Scientist: The target is a penicillin-binding protein from Enterobacterales.

Target sequence: MDIKISIADTCFEHLSATEYDAYVAELGARVKEVYPESSLLIVHDGDETTFTAEGFHDNEEVRIVLHELQQDVLQHGHWRS

Starting nanobody, numbered sequentially along the chain: QVQLQESGGGLVQPGGSLRLSCSASGSIGTRYFNGWYRQALGKQRELVANINIDGRINYIDSVKGRFTISRDNAKNMVYLQMNSLKPEDTAVYFCNAWGLYSGSRPYAEDYWGQGTQVTVSS

Backbone model:
Amino acid sequence: MDIKISIADTCFEHLSATEYDAYVAELGARVKEVYPESSLLIVHDGDETTFTAEGFHDNEEVRIVLHELQQDVLQHGHWRS
Amino acid sequence: QVQLQESGGGLVQPGGSLRLSCSASGSIGTRYFNGWYRQALGKQRELVANINIDGRINYIDSVKGRFTISRDNAKNMVYLQMNSLKPEDTAVYFCNAWGLYSGSRPYAEDYWGQGTQVTVSS
């Protein structure tokens, strides 16, 4: 069960290096809580944030959950403190 | 680059205790998620315990009250204290870390140790 999250480069234009690290760490923790047996790769690359899920019973459901998690962490995460 | 090495496995009688240690070498960010997983013969690898980046700890139900995960970030060590061991705890135990790669294009991925055997039998 493999998850890849590619975060758009533009998402980080307004973040310090410390803020970026905190955001990725919080996002990763949230994903691992929901999918603790998954392999997780988070990168930032390209113009769009994308989600890849493979090896799950329902890969599309996982991608929807990942999108919701990413949005929630970005907007309301503890990393913003 | 992170490298993980488990130690502390062995043969123990039911009701006994073992303490697993996981040392990490290389650059480990301050925001590591750590876990212990196990794989019994003929079964899929399963989560046992984890510590997330904010220090929250989770256990699977079958080990709650018997196992304790802890982390020493200053020493890059993660531990699993296993008490009241049962034959069903027999497995290869793997240390896991998920953490940030430092560099001009940061990313985060999983790292796994090679595993340490725990055998609980009389």

Colleague: All structures and outcomes here are computed, and none has been confirmed by experiment.

Scientist: What does P106A+Y107D+D110E do in the binder's CDR3?

Colleague: It is predicted to bind far more weakly. Originally, P106 rests on target Y20 and Y107 on target V43, while D110 forms a salt bridge with target K32 and a hydrogen bond to the target's L40 backbone. The mutant has no reliable placement, and no single mutation can be blamed.

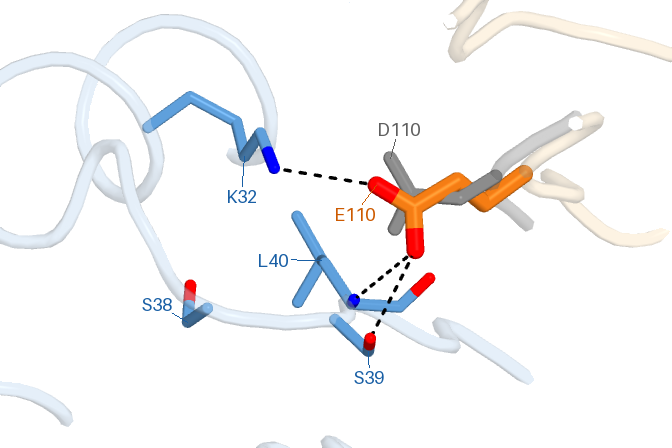
D110E is shown with the old side chain gray, the new one orange, and target K32, S38, S39 and L40 blue. These views use one predicted model apiece and draw its polar contacts as dashes; the text counts only contacts that most of the models share.

Scientist: And F33Q+I53R+R105D, one in each CDR?

Colleague: The calculation strongly disfavors it. In the starting binder, F33 lies against target K32, I53 covers target A25 and A29, and R105 grazes target H44 and D45. A charged arginine may suit that alanine patch poorly, but the mutant's position is too uncertain to tell.

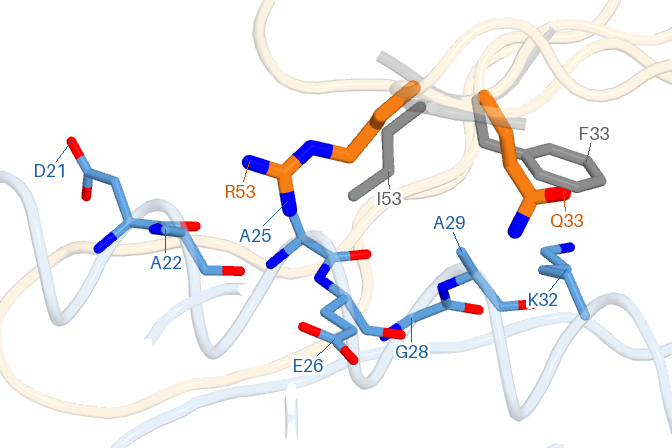
F33Q+I53R is laid onto the earlier design's pose, near target A25, A29 and K32.

Scientist: What about D110N alone?

Colleague: Predicted affinity decreases sharply, and no dependable binding mode emerges. Asparagine keeps aspartate's size but lacks its charge, which suggests that the salt bridge to target K32 matters.

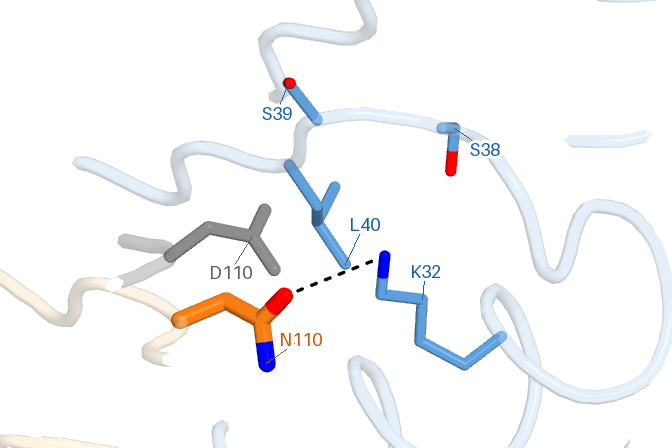
D110N appears beside target K32, S38, S39 and L40.

Scientist: How does I53W+E109R+D110G fare?

Colleague: It is predicted to impair binding severely, leaving the complex poorly defined. Glycine removes the charge facing target K32, tryptophan adds bulk by target A25 and A29, and arginine replaces a glutamate that only brushes target L40 and L41. Given D110N, losing the aspartate could be explanation enough.

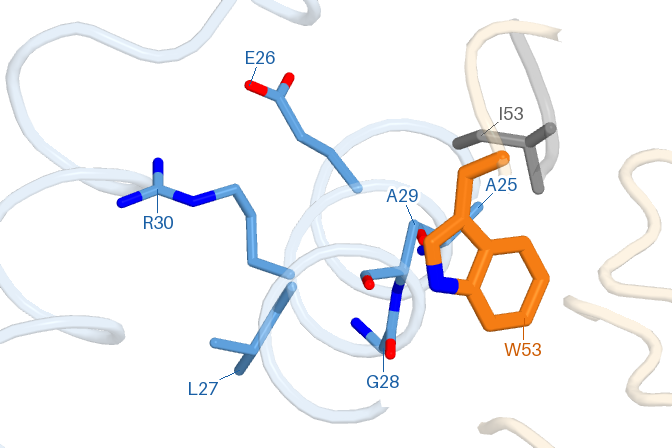
I53W is superimposed on the earlier design's pose, alongside target A25 through R30.

Scientist: What happens with F33L in CDR1?

Colleague: Predicted affinity is essentially unchanged. Leucine gives up phenylalanine's contact with target K32 and finds no lasting replacement, so that packing seems to contribute little. The starting sequence remains the best design so far.

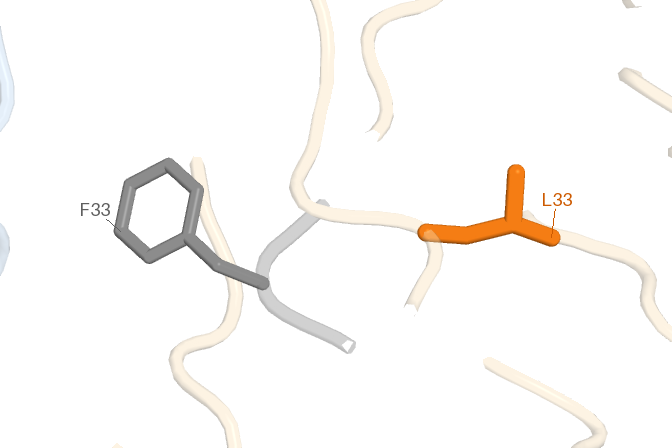
F33L is shown with the old binder laid onto the new pose and no target residue close enough to draw.

Scientist: And A108G in CDR3?

Colleague: This design is predicted to bind more tightly and becomes the best design so far. Either residue makes a backbone-to-backbone hydrogen bond with I42, on a target strand. With no methyl group and more backbone freedom, glycine may let the loop settle against that strand more comfortably.

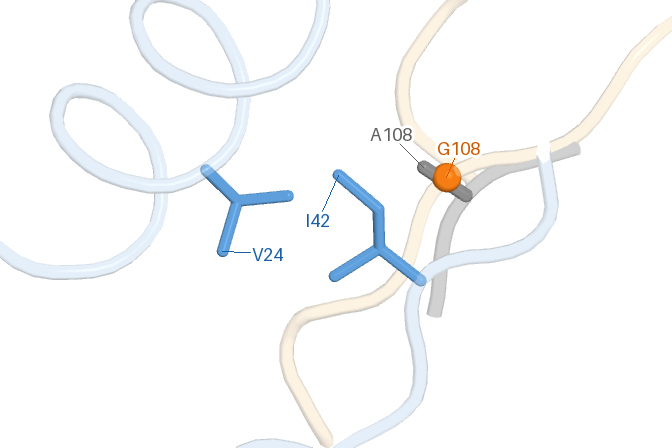
A108G is drawn with target V24 and I42.

Scientist: Building on that, what does G108R do?

Colleague: It is heavily disfavored by the calculation. Glycine bonds to the target's I42 backbone, whereas the arginine variant cannot be placed with confidence. A long side chain probably lacks room here, consistent with glycine outperforming alanine.

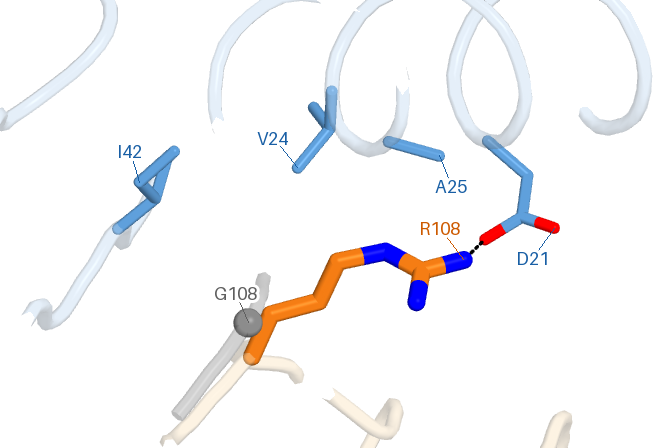
G108R is shown among target D21, V24, A25 and I42.

Scientist: What about R31L+N52Y+L100I, across the three CDRs?

Colleague: Predicted affinity decreases relative to the A108G design. Binder position 31 has no persistent contact before or after. Tyrosine at 52 keeps asparagine's contact with target E33 and adds A29, while isoleucine at 100 shifts from target D21 and V24 to V24 and A25. Binder D110 also stops touching target S39. The individual effects cannot be separated.

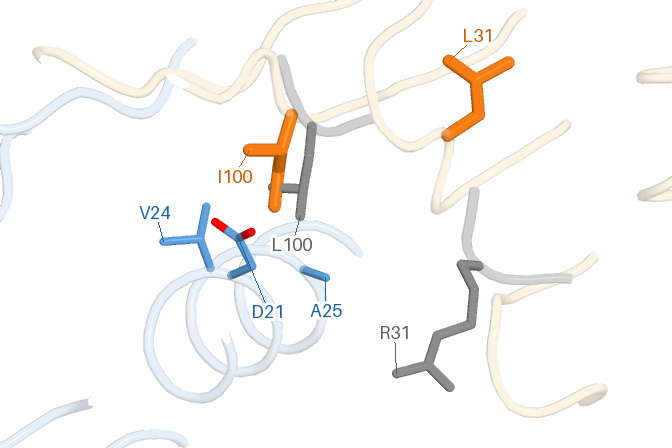
L100I and R31L are shown with target D21, V24 and A25.

Scientist: And L100I+P106I+Y107A, all in CDR3?

Colleague: It is predicted to bind more weakly than the A108G design. Position 100 again trades target D21 for A25. Proline at 106 sat against target Y20 and H44, but isoleucine only skims L41 through V43. Alanine at 107 packs against target V24 and I42 and bonds to the I42 backbone, where tyrosine made only glancing contact. Binder S102 gains a hydrogen bond to target D21, and binder R105 now uses its own backbone to bond to that of target H44. These mixed changes do not clearly explain the result.

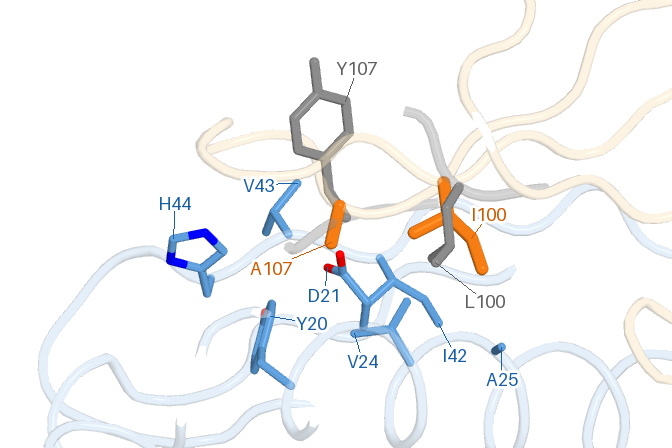
Y107A and L100I appear with target Y20, D21, V24, A25 and I42 through H44.

Scientist: What does L100I+P106I+E109Q give?

Colleague: Predicted affinity increases, making this, with A108G retained, the best design so far. I100 spans target D21, V24 and A25, while I106 and Q109 only graze the target strand. Binder N52 gains packing and a hydrogen bond at target A29, and binder Y107 now leans on target H44, although binder R105 loses a hydrogen bond to the H44 backbone. The loops may be seated better overall, but no mutation earns the credit alone.

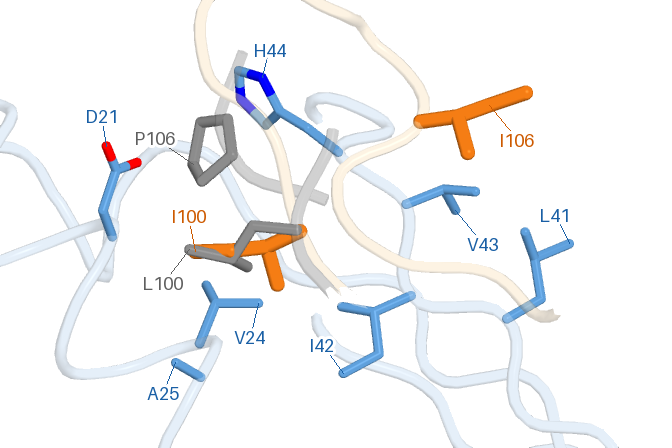
L100I and P106I are drawn with target D21, V24, A25 and L41 through H44.

Scientist: What if G108A is made in that design?

Colleague: It is predicted to bind much more weakly. The backbone bond to target I42 survives, but binder N52 loses its hold on target A29, and framework L47 parts from target E37. Even a methyl group here may shift how the whole nanobody sits, so glycine stays.

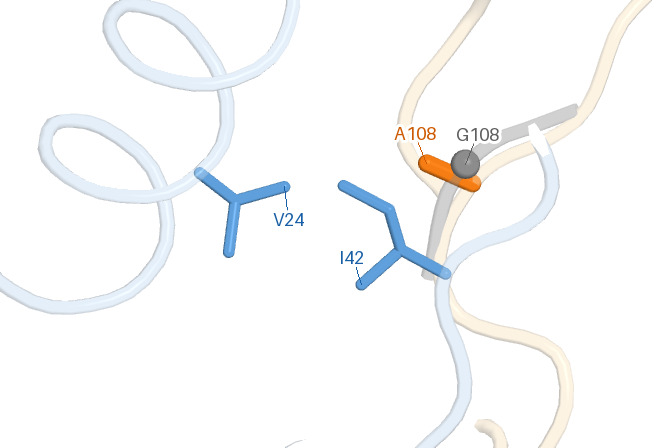
G108A is shown next to target V24 and I42.

Scientist: How about R31L by itself?

Colleague: The calculation disfavors it. Neither residue touches the target consistently, so direct contacts offer no explanation. Binder N52 does disengage from target A29, hinting at an indirect effect.

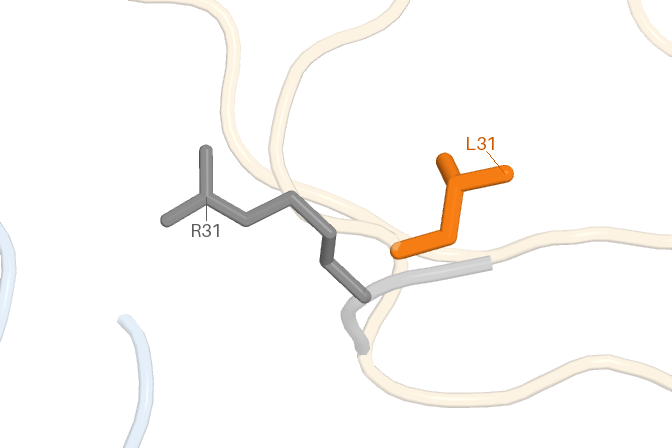
R31L is shown with no target residue near enough to include.

Scientist: And N52Y alone, in CDR2?

Colleague: It is predicted to impair binding. Asparagine nestles against target A29 and hydrogen-bonds to its backbone, whereas tyrosine lies on target E33 instead. A compact polar side chain seems to fit this part of the helix better than a large ring.

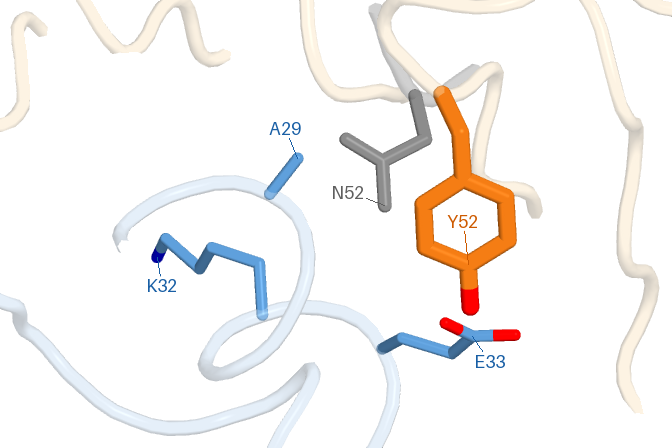
N52Y appears with target A29, K32 and E33.

Scientist: What does Y107A do on its own?

Colleague: Predicted affinity decreases. In the best design so far, tyrosine contacts target Y20, V24, I42 and H44 and hydrogen-bonds to H44. Alanine keeps the V24 and I42 contacts, including the backbone bond to I42, but loses Y20 and H44. Binder N52 also lets go of target A29. The ring apparently supplies useful reach across helix and strand.

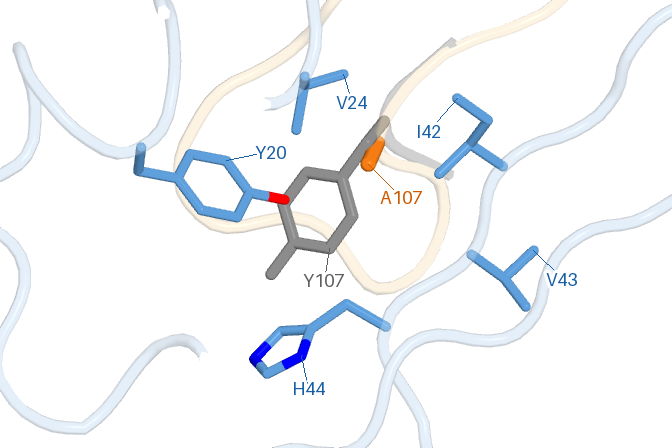
Y107A is drawn with target Y20, V24, I42, V43 and H44.

Scientist: And R56T in CDR2?

Colleague: This design is predicted to bind more weakly. Arginine forms a salt bridge with target E33, while the short, neutral threonine makes no stable contact. Binder N52 loses target A29 too, so the charge pair may help hold CDR2 against the helix.

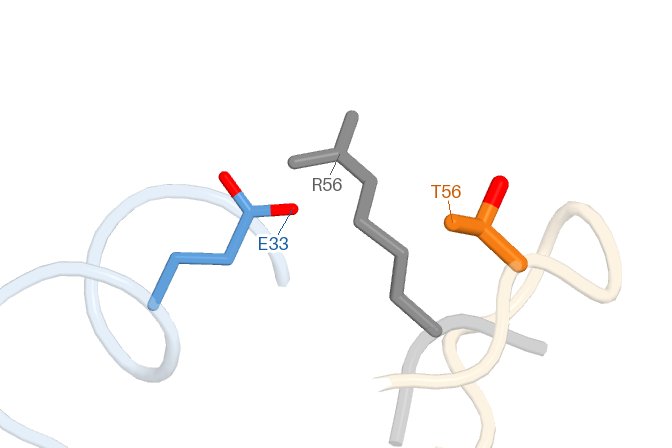
R56T is shown beside target E33.

Scientist: What about W98N in CDR3?

Colleague: It is predicted to impair binding greatly. Tryptophan lies across G28 and K32 on the target's helix and L40 and I42 on its strand, and hydrogen-bonds to the L40 backbone. With asparagine there is no convincing placement, probably because a small polar group cannot fill that largely nonpolar space.

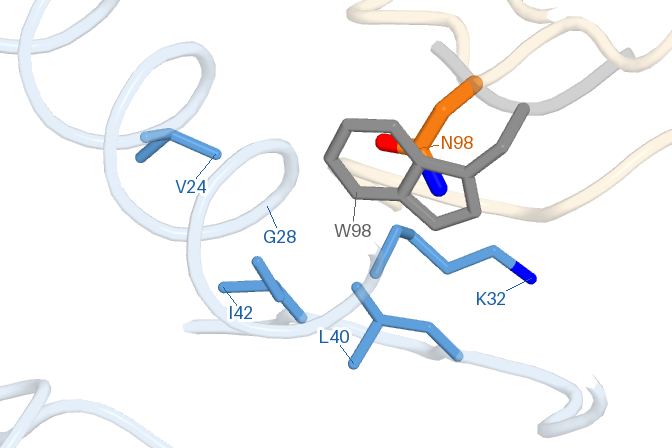
W98N appears among target V24, G28, K32, L40 and I42.

Scientist: Which design is best overall?

Colleague: The one carrying L100I+P106I+A108G+E109Q. It is predicted to bind far more tightly than the start, with moderate confidence in the modelled interface.

Its sequence: QVQLQESGGGLVQPGGSLRLSCSASGSIGTRYFNGWYRQALGKQRELVANINIDGRINYIDSVKGRFTISRDNAKNMVYLQMNSLKPEDTAVYFCNAWGIYSGSRIYGQDYWGQGTQVTVSS

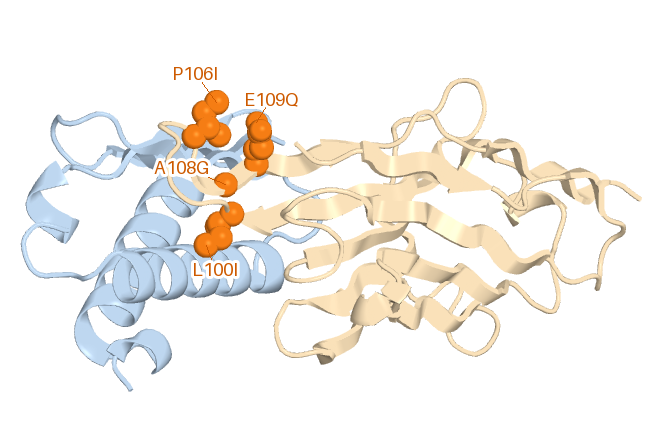
The whole final complex shows the target in pale blue, the binder in pale orange, and side chains that differ from the start as orange spheres.

Scientist: So what does this target want from a binder?

Colleague: The predictions favor a CDR3 that bonds along the target's L40 to H44 strand while covering the neighboring helix. On the binder, that means a large aromatic at W98, a tyrosine's reach at 107, glycine at 108, and a negative charge at D110 facing target K32. In CDR2, they favor compact, polar N52 against target A29 and positive R56 opposite target E33.

Binder I100 offers nonpolar contact with the helix, though it is favored only as a set with I106 and Q109. Position 33 tolerates leucine, while R31 is preferred to leucine despite lacking a steady contact. The calculations argue against adding a side chain at 108, neutralizing 110, putting a bulky ring at 52, or shrinking 56, 98 or 107.